User: The target is a protease inhibitor I42 family protein from Chitinophaga: MDTIVKTIKTGSSVPVILPGMGTAGFQWFHSTENGHCIEIKPYDYTQDSIVRDAGTSNDEVFMITGVLPGHARVTFEQRRVWEKDGQIINTQTFDITVTQ

The starting design is an 84-residue minibinder: SRKLSKEEIEKKIKDQDEYLKHMPEILKNLLEKSSKTWIKYQLKKKKRNIEKIIKMFEELGQPERAKIAKETLEKLLKVMKEVQ

Where do they meet?

Model: The binder's first helix lies against target T23 to G25 and the R80 to W82 loop. Its second helix reaches from target T23 across Q27, P42, D44 and the stretch from S57 to F62. All structures and binding changes here are computed predictions, not measurements.

User: What does Y41F/I53V do to the starting design?

Model: Binder Y41 rests on target P42 and hydrogen-bonds to E60, while binder I53 touches target T23. Predicted affinity decreases sharply, and no reliable bound arrangement emerges. Losing the hydroxyl or trimming the isoleucine could be responsible. The starting design remains the current lead.

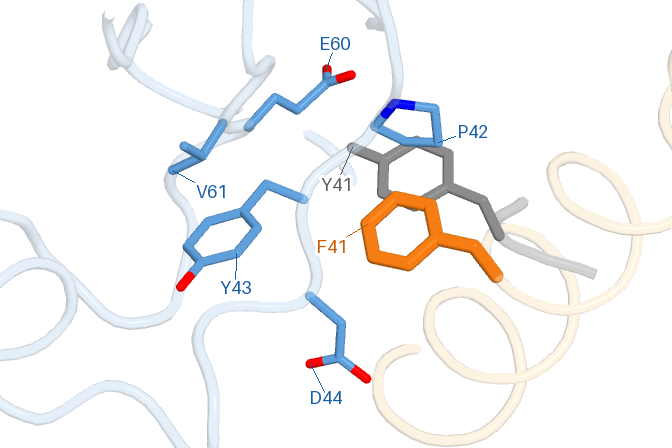
Y41F near target P42, D44 and E60, with the old side chain gray, the new one orange and target residues blue. Dashes in these pictures mark polar contacts in a single prediction; only those that persist from model to model count as bonds in the text.

User: What about I26F/R48K?

Model: Binder I26 sits against target V81 and W82, and binder R48 pairs with target D44 and touches T46. This design is predicted to impair binding severely, and its placement is uncertain. The ring may crowd the loop, or lysine may replace arginine poorly.

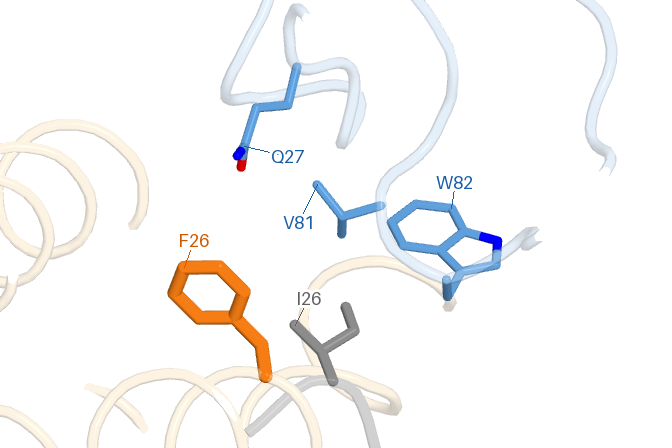
I26F beside target Q27, V81 and W82.

User: And Q42R/K52E?

Model: Binder Q42 touches target Q27. Binder K52 lies against target T23 and hydrogen-bonds to S57 and N58. Predicted affinity increases greatly, making this the current lead.

R42 keeps the Q27 contact, bonds to the target's W28 backbone and forms a salt bridge with E60, while E52 retains only T23. Binder T37 now reaches target P42, and binder W38 adds target H30 and K41, though binder N49 loses its bond to target G22. The salt bridge plausibly helps, but neither substitution is tested alone.

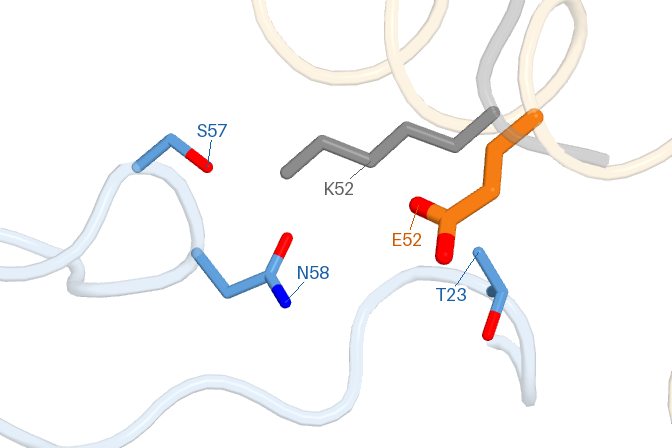
K52E with target T23, S57 and N58.

User: How does K45E fare?

Model: Binder K45 hydrogen-bonds to the target backbone at S57 and D59. Predicted affinity is about unchanged, so the lead stays. E45 gives up those bonds and sits near the like charge of target E60, which suggests this position is forgiving.

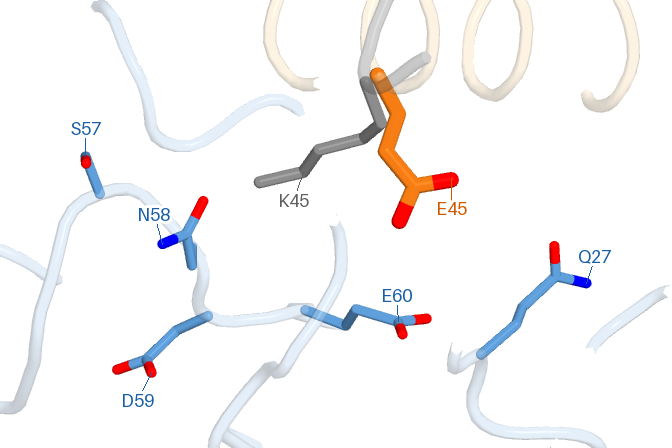
K45E near target S57, D59 and E60.

User: What happens with E18M?

Model: Binder E18 leans on target W82. The substitution is predicted to leave binding much the same and is not kept. Methionine touches W82 too, so the negative charge seems dispensable.

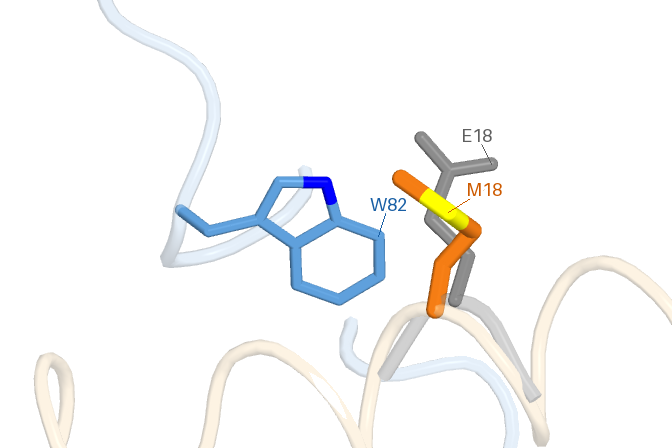
E18M next to target W82.

User: And H22K/M80Y?

Model: Binder H22 also lies against target W82, whereas binder M80, in the third helix, makes no lasting target contact. The pair is predicted to diminish binding greatly. K22 still touches W82, Y80 stays off the target, and binder N49 regains its backbone bond, so the contacts leave the drop unexplained.

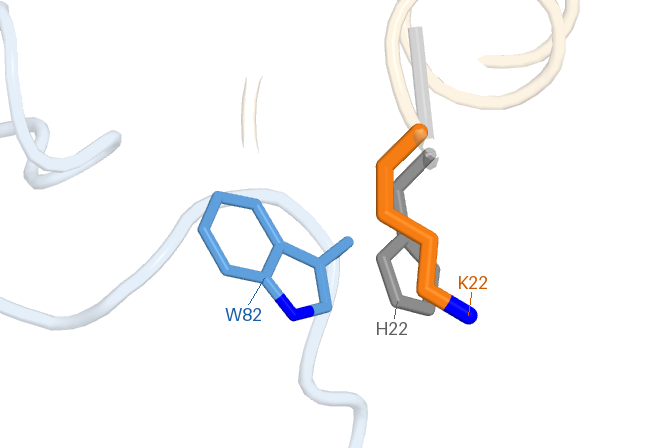
H22K beside target W82.

User: What does I26Y do?

Model: It replaces the binder isoleucine that meets target V81 and W82. Predicted affinity decreases. Y26 hydrogen-bonds to target Q27 and keeps V81 but loses W82, and binder D15 slips off target A24. A bulky ring may displace the first helix, which would also fit the design containing I26F.

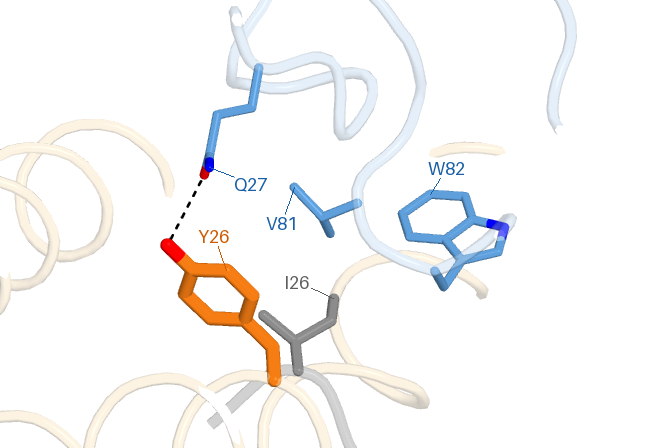
I26Y among target Q27, V81 and W82.

User: What about Y19F/W38F?

Model: Binder Y19 covers target T23, A24, G25 and W82, and binder W38 spans target H30, K41, P42 and F62. A steep fall in affinity is predicted, with no dependable model of the complex. Either the missing hydroxyl or the smaller ring could weaken a broad contact.

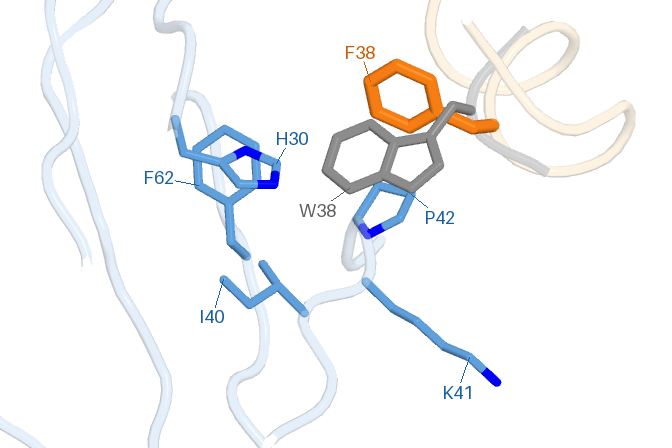
W38F overlaid on the lead's pose, with target H30, I40, K41, P42 and F62.

User: How about E18K?

Model: This changes the binder glutamate against target W82 again. It is predicted to impair binding severely, and the binder cannot be placed with confidence. Since methionine is tolerated, the added positive charge may be the problem, though no contacts are available to show why.

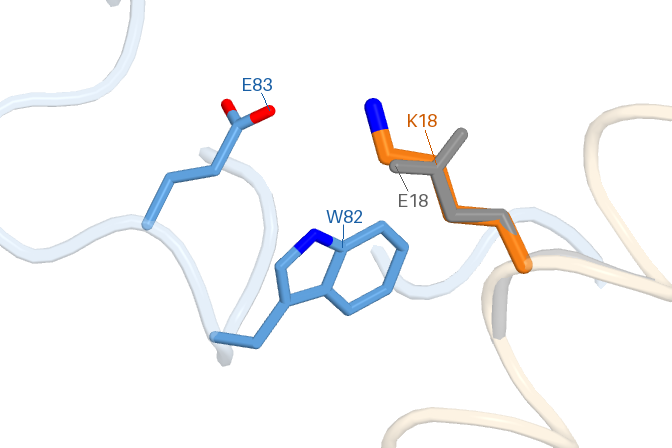
E18K overlaid on the lead's pose, near target W82 and E83.

User: And Y19H?

Model: Binder Y19 bridges the target's T23 to G25 segment and W82. With histidine, predicted affinity decreases steeply and the binding geometry is unresolved. The smaller, more polar ring probably cannot fill that space as tyrosine does.

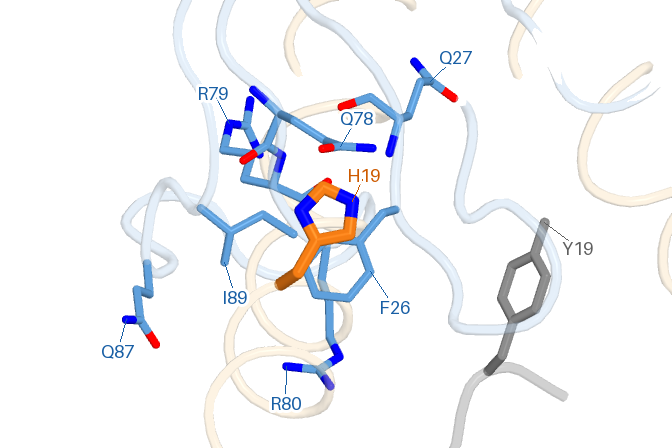
Y19H overlaid on the lead's pose, with target residues including F26, Q27 and R80.

User: What comes of Y41L/K45Y?

Model: Binder Y41 rests on target P42, and binder K45 bonds to the target's S57 and D59 backbone. Together the substitutions are predicted to diminish binding.

L41 touches target P42 and D44. The new tyrosine bonds to the target backbone at Y43 and V61 and lies against E60, while binder T37 loses target P42. Both designs replacing Y41 fare worse, hinting that it matters, but each carries another change.

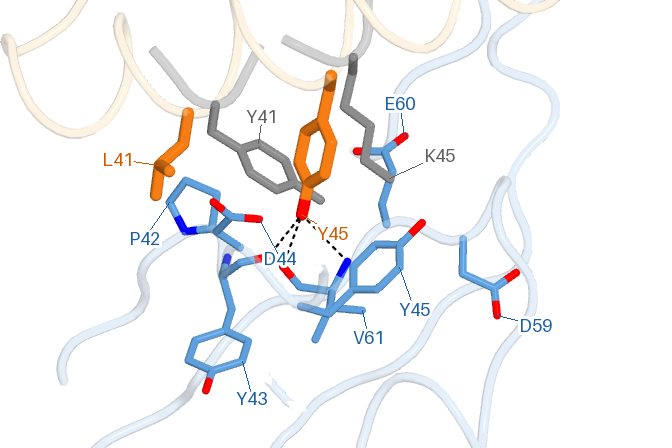
Y41L/K45Y with target P42, Y43, D44, E60 and V61.

User: And Y19E/W38F?

Model: Binder Y19 lies over target T23 to G25 and W82, and binder W38 over the patch around target P42 and F62. Predicted affinity decreases drastically, and no trustworthy pose is found. Glutamate likely suits the tyrosine's site poorly, although W38F may contribute.

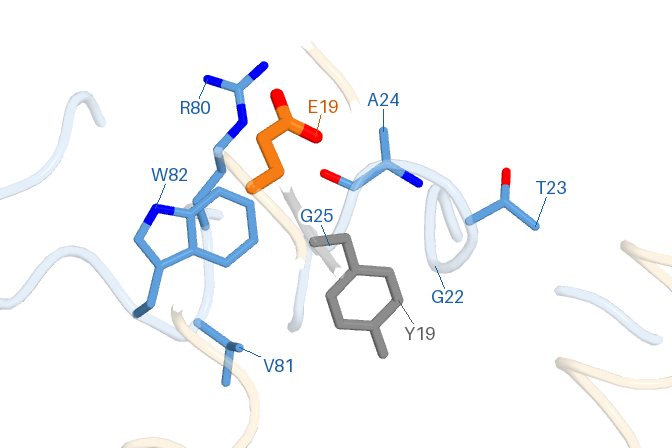
Y19E overlaid on the lead's pose, near target T23, A24, G25 and W82.

User: What does T37E do?

Model: Binder T37, in the second helix, touches target P42. The substitution is predicted to boost binding and joins the current lead. E37 reaches target K41 as well as P42, and binder Q16 picks up target T23. The longer side chain and an opposite charge near K41 may both help, although no salt bridge appears.

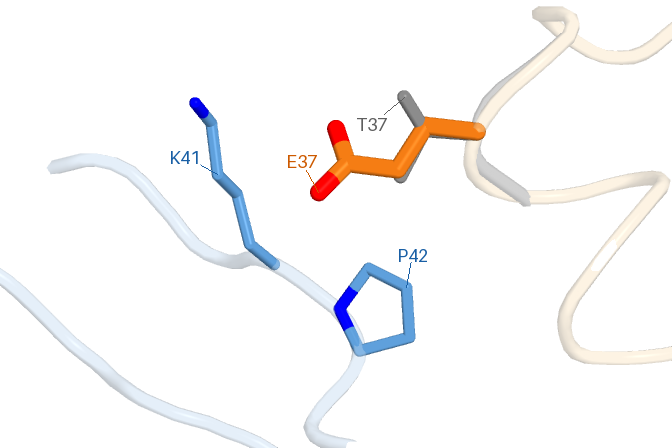
T37E beside target K41 and P42.

User: What about P24D/K46D?

Model: Binder P24, in the first helix, has no persistent target contact, and binder K46 hydrogen-bonds to target Q27. This design is predicted to improve binding and becomes the current lead.

Neither aspartate holds a contact, but binder E25, N29 and W38 gain target W82, V81 and I40, respectively. Binder K11 no longer sits near the like charge of target R80. Meanwhile, binder E18 leaves target W82, and binder Y41 loses a bond to the target's V61 backbone. Removing proline may let the helix settle differently, though the substitutions' effects cannot be separated.

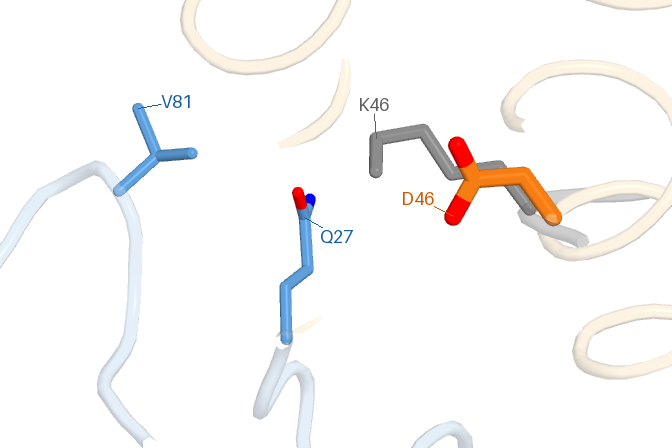
K46D near target Q27 and V81.

User: How does H22K/M23F compare?

Model: Binder H22 now both touches and hydrogen-bonds to target W82, while binder M23 has no stable target contact. Predicted affinity decreases. K22 keeps the contact without the bond, and F23 stays off the target. Binder E25 and W38 lose their recent gains, and binder E18 returns to target W82, close to the like charge of E83. Histidine may fit better, but H22K is never tested alone.

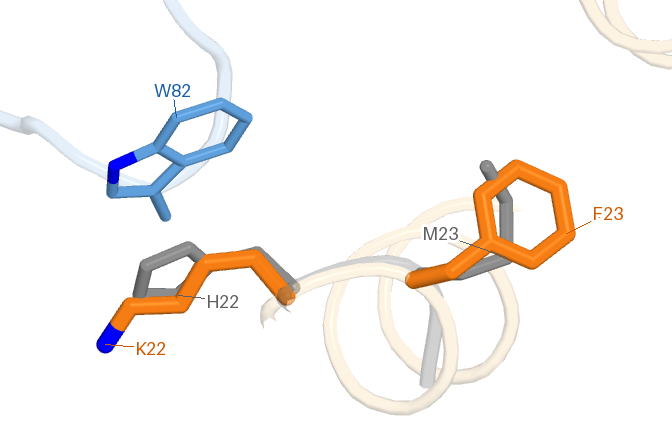
H22K/M23F with target W82.

User: And K12R?

Model: Binder K12 only grazes target T23. Predicted affinity holds roughly level, and the lead is unchanged. R12 makes no lasting contact, as might be expected at the rim of the interface.

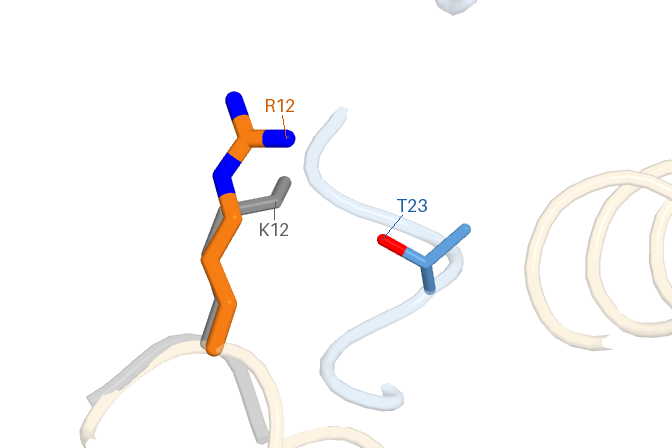
K12R near target T23.

User: What about K12N/W38F?

Model: Binder K12 just brushes target T23, while binder W38 covers target H30, I40, K41, P42 and F62. The combination is predicted to impair binding. N12 stays clear of the target, and F38 retains only P42. That shrunken footprint is the likelier cause, although it is not isolated.

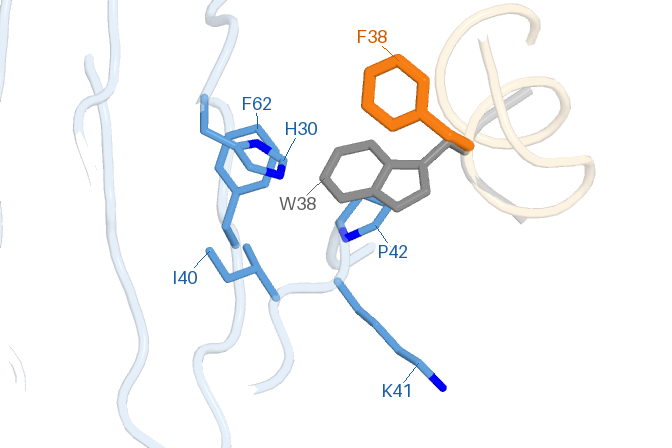
W38F with target H30, I40, K41, P42 and F62.

User: And K45R?

Model: Binder K45 bonds to the target's D59 backbone. No appreciable change in binding is predicted, so the lead stays. R45 keeps that bond, adds one to the target's N58 backbone and touches E60. As with K45E, the contacts here seem to change with little consequence.

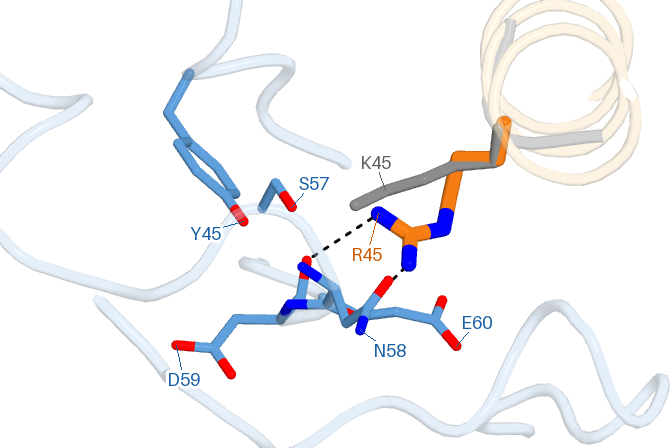
K45R beside target N58, D59 and E60.

User: Which design is best overall?

Model: The one carrying P24D/T37E/Q42R/K46D/K52E. Its predicted affinity is far above the start's, and its interface is confidently modelled.

Its sequence is: SRKLSKEEIEKKIKDQDEYLKHMDEILKNLLEKSSKEWIKYRLKKDKRNIEEIIKMFEELGQPERAKIAKETLEKLLKVMKEVQ

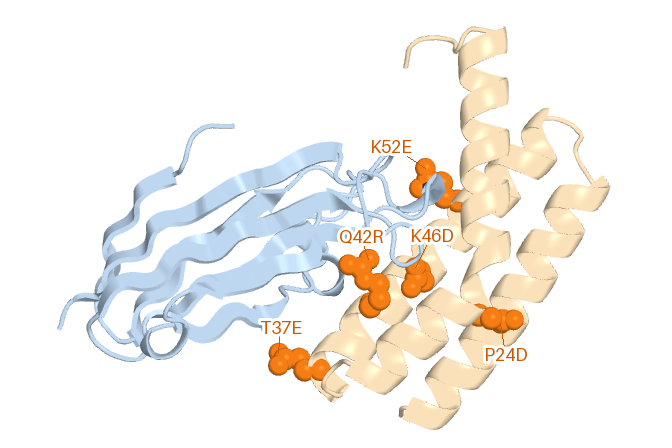
The final complex, with the target pale blue, the binder pale orange and side chains that differ from the start as orange spheres.

User: What does this target want from a binder?

Model: The predictions favor large aromatic side chains on both contacting helices. Binder Y19 links target T23 to G25 with W82, and binder W38 and Y41 cover the patch around target P42 and F62. Around the target's R80 to W82 loop, the best design keeps an aliphatic I26, a hydrogen-bonding H22 and a salt bridge from D15.

Complementary charges also appear useful, with binder E37 beside target K41 and binder R42 paired with target E60. R42 arrives together with E52, and D24 with D46, so the evidence supports those as pairs. Binder position 45 tolerates either charge, and position 12 accepts lysine or arginine.

The predictions argue against replacing binder Y19, or placing lysine at 18 or a bulky ring at 26. Less directly, they also discourage replacing binder H22, W38 or Y41.